The starting design is a 73-residue minibinder that lays two helices against cytochrome c4 from a Gammaproteobacteria bacterium. All structures and binding effects described here are computed, and none has been tested experimentally.

Target sequence: MSSFVLMSAGALVMASISPPEEAPRGDPEAGQAVAATCIACHGSDGRGIGPEYPNLGGQHYSYLLKQLRAFKSGDRQAILMMGQVEHLSDQQLMDLAAFYADQPIAEGTAEAAAEQLELGERIYRAGIANKGVAACIACHSPSGRGNGPAAYPMLTGQPEQYTVLQLKAYRDGERETDADMGGVMRGVAQNMNDREIEAVAAYIRGLH

Starting binder: VERYRITPEEFYRRYKEGEYETIAASLLILLRFAVDNIKDEEQLEKIKRVFEPTFEYWDEKYGFHFDIEEFFN

Predicted starting complex, target first:
Amino acid sequence: MSSFVLMSAGALVMASISPPEEAPRGDPEAGQAVAATCIACHGSDGRGIGPEYPNLGGQHYSYLLKQLRAFKSGDRQAILMMGQVEHLSDQQLMDLAAFYADQPIAEGTAEAAAEQLELGERIYRAGIANKGVAACIACHSPSGRGNGPAAYPMLTGQPEQYTVLQLKAYRDGERETDADMGGVMRGVAQNMNDREIEAVAAYIRGLH
Amino acid sequence: VERYRITPEEFYRRYKEGEYETIAASLLILLRFAVDNIKDEEQLEKIKRVFEPTFEYWDEKYGFHFDIEEFFN
């Protein structure tokens, strides 16, 4: 009786076991229960109800959790989020992040003049070389899907007004949640003027 | 930290062409900005770790190999 192929079952078992390092700790069903007050602005599916409210559906869990923690700690401040998460436990923030990350992506359309969209595309894909503005695709990817392991948000379909507000907040130093990355979003935004910010925001709304 | 001495003009002269070069130039700009905002050497290693998933994305999805150590030399 030869010791052959069937003994490889033991090797298969050993090869399949690793610690689950990236398993989310949040429970989306528990998160749905916690989300009761969130849906007034972000929708039950994470589609923002107006242009100042970001879409959360399909956003990376890592980014959502990072931002929820920043809002709770006061490291990120926004009048519209004031009082919404300060009383939640860290587990409840994880549950919320899991709930919204499981929702469908809210796609949008770009509704701007052709010249504005051409400028926005150029900024997104190539940056603004003579002003030291890095291309958005380097971190946020060609379709705006971001990077979950890096906690770079998905930008795909975000409302234009929300995007403008955030780029201005980074530029003005009012949003500092990129500090753990050395302020890279401020580095992108600080040399952009309002016309450039508006153009890239219009383009981003139409990413697929 | 004085590891990063290339000027923006020299940077764009080296990397102005092609999508690969545009992405490399953008990452270099962001890393330079991040390093200039760091207060100590311990934070420098944290910045390298923060950018690793970005470099992995481009390598895995597009075959763009960026050596992070070359951005610091």

On helix 1, binder E19 forms a salt bridge with target R125, while I23 and L27 sit against target A138 and S26 hydrogen bonds to the backbone of target A135. Further along, binder L30, F33, A34 and N37 cover the target's G182 to Q190 stretch. Helix 2 puts I47 and V50 against target M181, T54 against target Y152 and Y57 against target S141. Binder W58 and Y62 meet target P142. This design is the first baseline, and a variant replaces the baseline only by improving on it.

If the binder undergoes I23->V, L27->H and A34->F, its complex with the target is predicted to form far less readily. The variant has no reliable modelled pose, so explanations rest on the old contacts. Valine and histidine may cover target I137 and A138 less well, and phenylalanine may not fit where alanine lay against target G182.

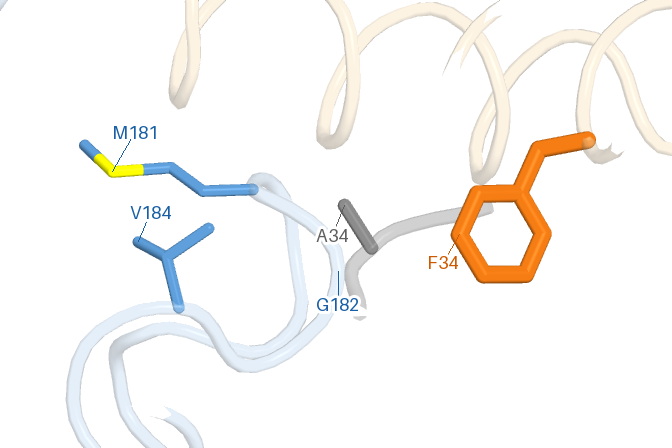
A34->F is laid onto the earlier pose near target M181, G182 and V184, with the old side chain gray, the new one orange and target residues blue. The close-ups each come from a single predicted structure, whose polar contacts are dashed; a bond that most other predictions lack is treated as absent in the text.

Together, I47->R, P53->E and Y57->T reduce predicted affinity. These helix 2 positions originally touch target M181, P149/A150 and S141, respectively, and the variant cannot be placed with confidence. Charged side chains plausibly suit the first two, nonpolar sites poorly, though losing the tyrosine ring could also matter.

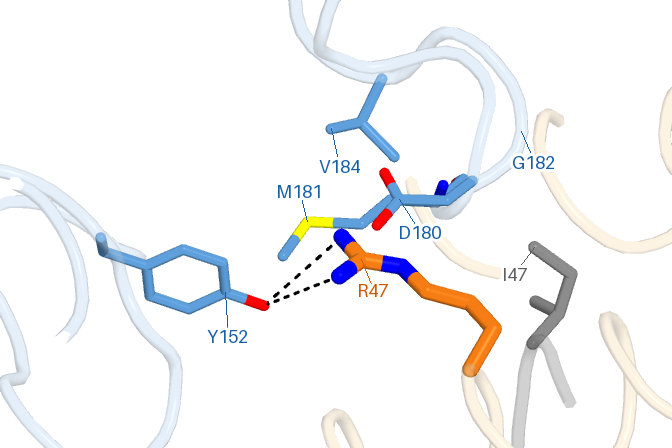
I47->R is shown with target Y152, D180, M181, G182 and V184.

The predicted interaction between the target and the Y12->F, V50->K, P53->L variant benefits greatly. Binder K50 keeps valine's contact with target M181 and adds a salt bridge to D180, plus packing and a backbone hydrogen bond at A150. Lysine offers both a nonpolar stem and a charged tip, which may outweigh the nearby positive charge of target K66. Binder L53 retains proline's contacts with target N147, P149 and A150, while position 12 loses its contact with target A129. The pose also shifts, and binder Q43 gains a hydrogen bond to the backbone of target A179. K50 looks the likeliest contributor, but it is not tested alone. All three substitutions enter the baseline.

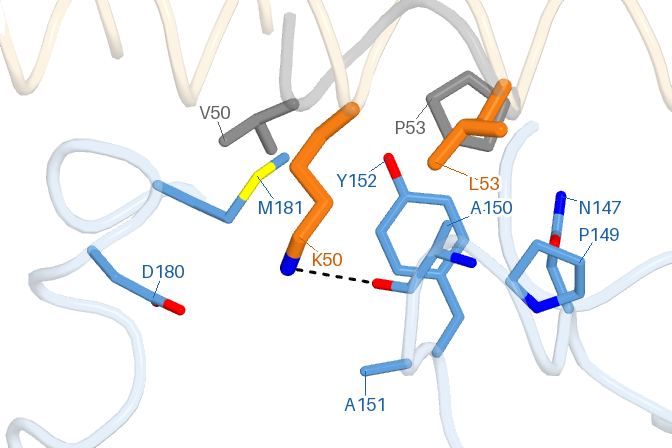
V50->K and P53->L are shown with target N147, P149, A150, D180 and M181.

With I23->S, K50->A and Y57->A, the complex is expected to form far less readily. Binder S23 still touches target A138, but A50 keeps only target M181, losing D180 and A150. Binder A57 gives up target S141 and just grazes N147. In the shifted pose, binder W58 and Y62 both come off target P142. Binder K46 picks up the salt bridge to target D180, apparently without making up for these losses.

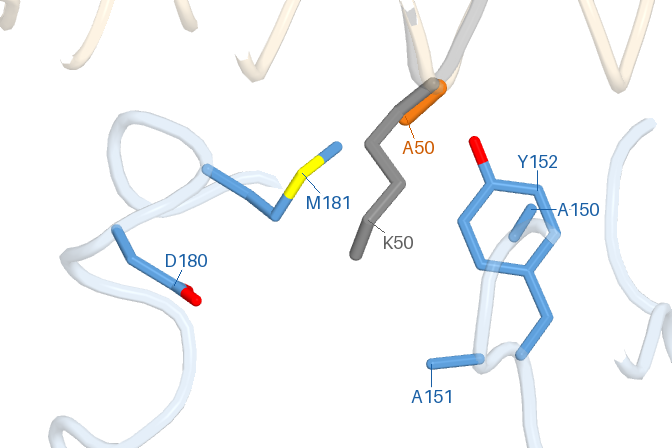
K50->A is shown with target A150, A151, Y152, D180 and M181.

The F33->S, I38->S and I47->V substitutions are about neutral for predicted affinity, so the baseline stays. Binder V47 still reaches target M181, and loop residue I38 had only a glancing contact with target G182 to lose. More surprisingly, S33 gives up the ring's packing on target G183, V184, G187 and Q190 at no evident net cost, suggesting that this broad contact contributes little.

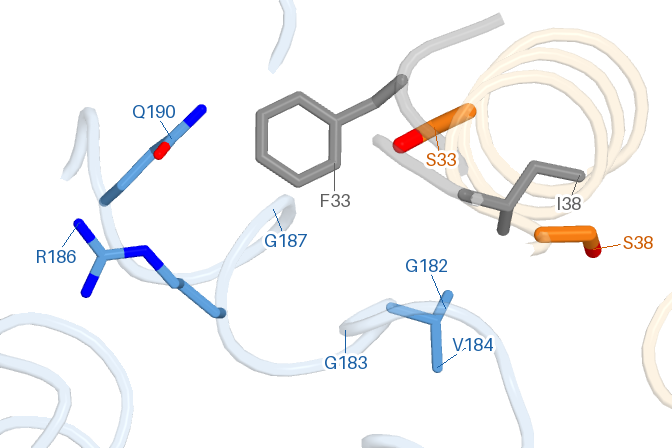
F33->S and I38->S are shown with target G182, G183, V184, G187 and Q190.

The modelled interaction with the A34->S, W58->F, Y62->F variant suffers. Binder S34 gains a hydrogen bond to the backbone of target M181, and F62 still rests on target P142. At position 58, tryptophan covers target I137, A138 and P142 and hydrogen bonds to the A138 backbone, whereas phenylalanine keeps only the A138 packing. That makes W58->F the main suspect.

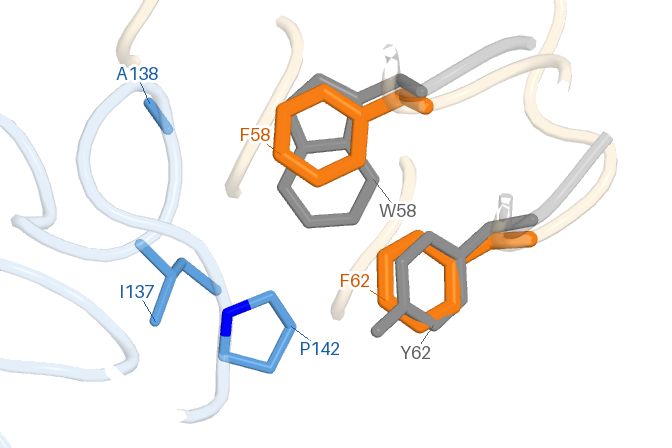
W58->F and Y62->F are shown with target I137, A138 and P142.

If the binder undergoes F33->Y alone, the complex is predicted to form about as readily. Tyrosine lies on target G183, V184, G187 and Q190 just as phenylalanine does, and its hydroxyl finds no hydrogen bond partner on the target. The baseline keeps F33.

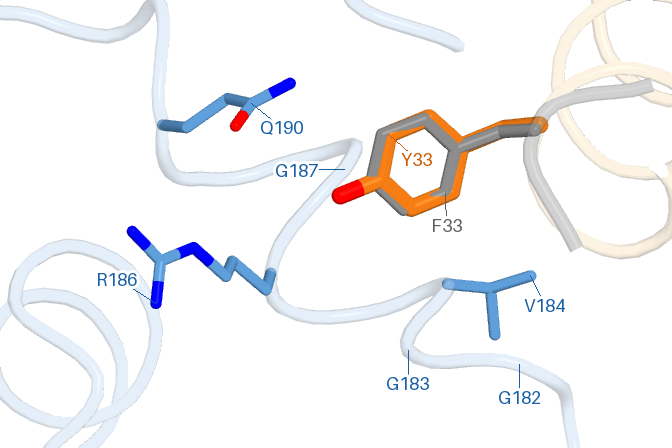
F33->Y is shown with target G183, V184, R186, G187 and Q190.

The W58->F substitution by itself reduces predicted affinity. Again the packing on target I137 and P142 disappears, along with the hydrogen bond to A138. Phenylalanine is smaller and lacks the indole NH, so tryptophan probably supplies both reach and a polar anchor, although this comparison cannot separate the two.

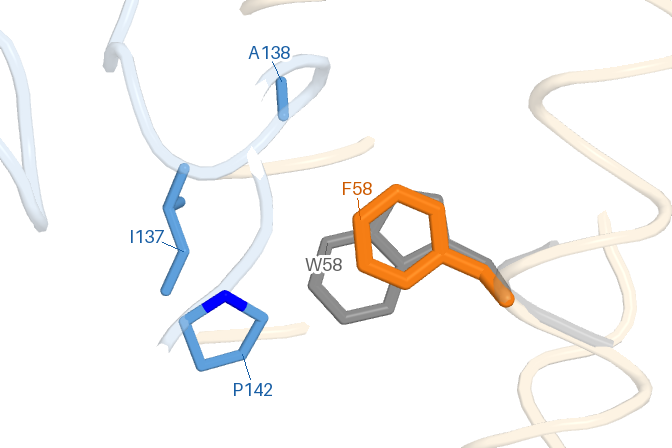
W58->F is shown with target I137, A138 and P142.

The computed interaction with the E19->K, L27->N, W58->L variant suffers badly. No dependable pose emerges, but each change has a plausible cost. Lysine puts a positive charge where glutamate paired with target R125, asparagine brings a polar group to target A138, and leucine removes the indole from the same patch.

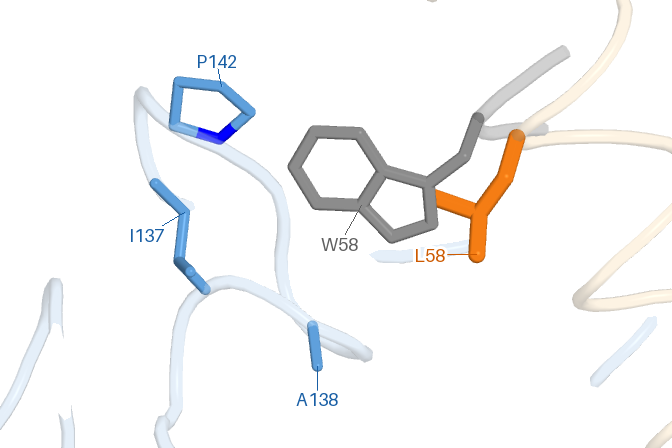
W58->L is shown with target I137, A138 and P142.

With K50->I and F51->D, the complex is expected to form far less readily. The binder's placement is again uncertain. Isoleucine cannot reproduce lysine's polar bonds to target D180 and A150. Aspartate replaces a ring that lies on target M181 in the baseline, and burying a charge there would probably be costly.

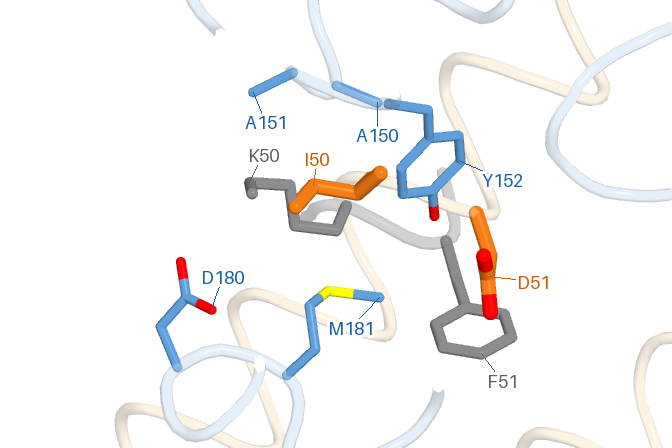
K50->I and F51->D are laid onto the earlier pose near target A150, Y152, D180 and M181.

The I6->E substitution enhances predicted affinity. Isoleucine in this binder loop has no consistent contact with the target, whereas glutamate forms a salt bridge with target R125 and lies against P142 and S143. Elsewhere, binder R3 pairs with target E107 and binder I38 settles on target G182. The gain seems to come from drawing the binder's N-terminal segment into the interface, and E6 joins the baseline.

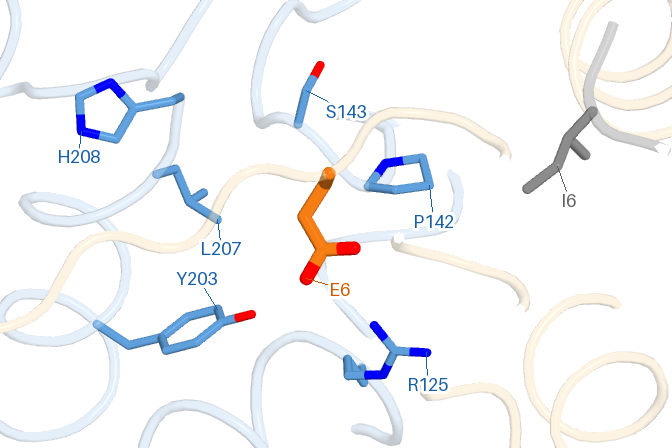
I6->E is shown with the old binder laid onto the new pose, near target R125, P142, S143 and H208.

The predicted interaction with the E2->A, S26->V, Y62->N variant suffers greatly. Binder E2 has a backbone hydrogen bond to target A110 and touches L117, while alanine only brushes A110. Binder V26 trades serine's packing on target A134 and A135, and its hydrogen bond to A135, for contact with A138. Binder N62 loses target P142, and binder T22, I23 and K50 lose some packing too. The damage may be spread over all three substitutions.

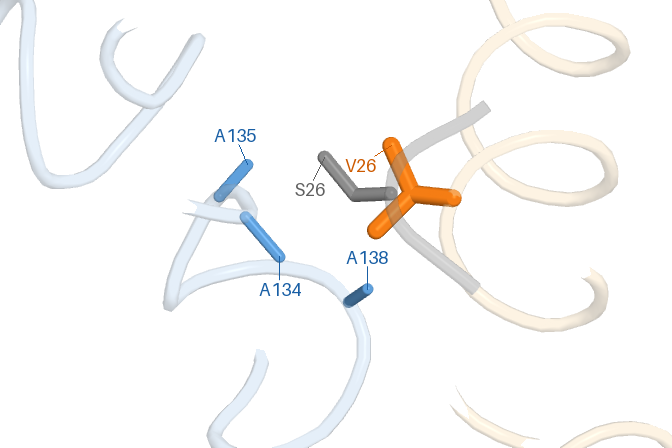
S26->V is shown with target A134, A135 and A138.

If the binder undergoes E19->Y and F51->Y, the complex is predicted to form more readily. Binder Y19 packs against target R125 in place of the salt bridge, a reasonable exchange since aromatic rings pair well with arginine. Binder Y51 touches target M181 as phenylalanine did. The N-terminal contacts also rearrange: binder T7 gains target H208 and binder P8 gains target S143 and L207, while binder R3 loses target E107 and binder E6 and F11 leave target P142. The contacts do not reveal which substitution is responsible, and both enter the baseline.

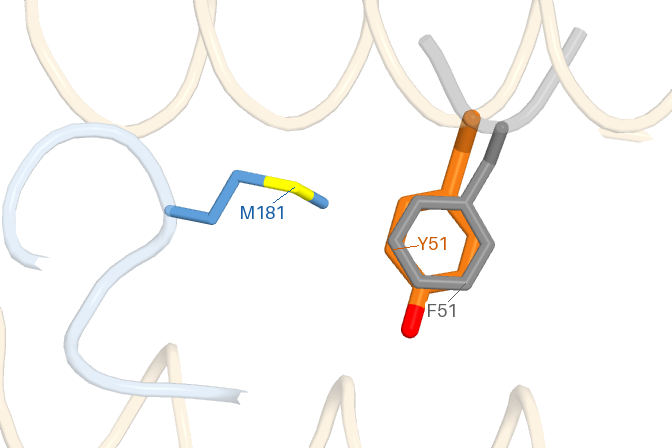
F51->Y is shown with target M181.

The Y19->L and Y57->T substitutions sharply reduce predicted affinity. Binder L19 contacts target I137 instead of R125, and binder T57 leaves target S141 to hydrogen bond with N147. The pose shifts, separating binder T7, P8 and F11 from target H208, L207 and R125, respectively. New hydrogen bonds, including one from binder N37 to target R186, apparently cannot replace the packing that the two rings support.

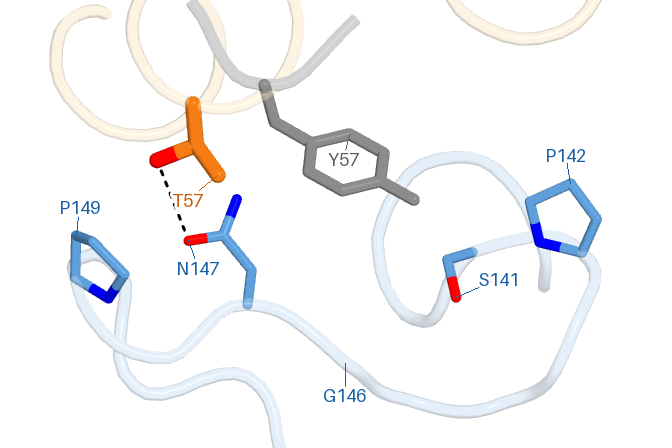
Y57->T is shown with target S141, P142, G146, N147 and P149.

The modelled interaction with the E2->R variant is essentially unaffected. In the current baseline this loop position has no lasting contact with the target, and arginine adds none, which probably explains why reversing the charge matters so little. E2 stays.

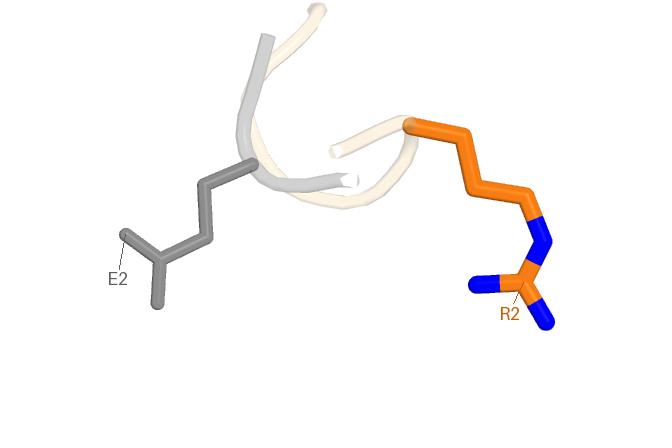
E2->R is shown with the old binder laid onto the new pose and no target residue close enough to draw.

The best design carries I6->E, Y12->F, E19->Y, V50->K, F51->Y and P53->L. Its interface is modelled with confidence, and it is predicted to bind far better than the starting design.

Final binder: VERYRETPEEFFRRYKEGYYETIAASLLILLRFAVDNIKDEEQLEKIKRKYELTFEYWDEKYGFHFDIEEFFN

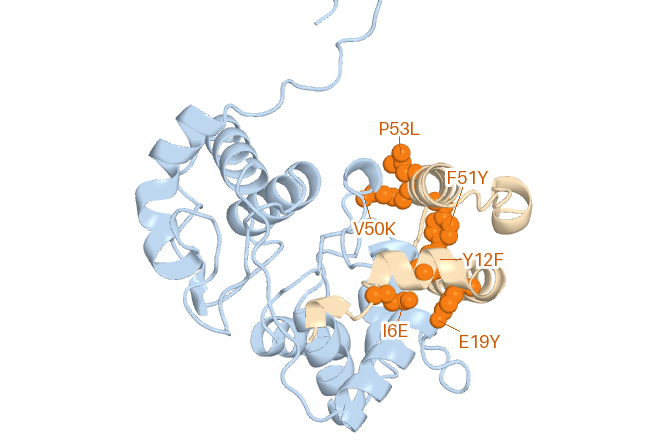
The final complex is shown with the target pale blue, the binder pale orange and side chains that differ from the start as orange spheres.

For this target, the predictions favor aromatic cover of its I137 to P142 stretch. The clearest case is binder W58, which combines broad packing with a hydrogen bond to the target backbone and which even phenylalanine cannot replace. Binder F12, Y57 and Y62 cover the same stretch in the final model. On evidence from combined substitutions, the predictions also favor lysine at binder position 50 to span target A150, D180 and M181, uncharged packing residues at 47 and 51, and tyrosine at 19 against target R125. Along helix 1, they lean toward aliphatic residues at 23 and 27, a small hydrogen bond donor at 26 and a small residue at 34. Glutamate at binder position 6 helps when introduced alone, although its direct contacts do not persist in the final model.

Binder position 33 appears tolerant, as does position 2 in the final pose. The changes to avoid, by these predictions, are shrinking the rings at 57, 58 and 62, removing the lysine at 50, crowding target G182, and putting charges at 47 or 51 against target M181.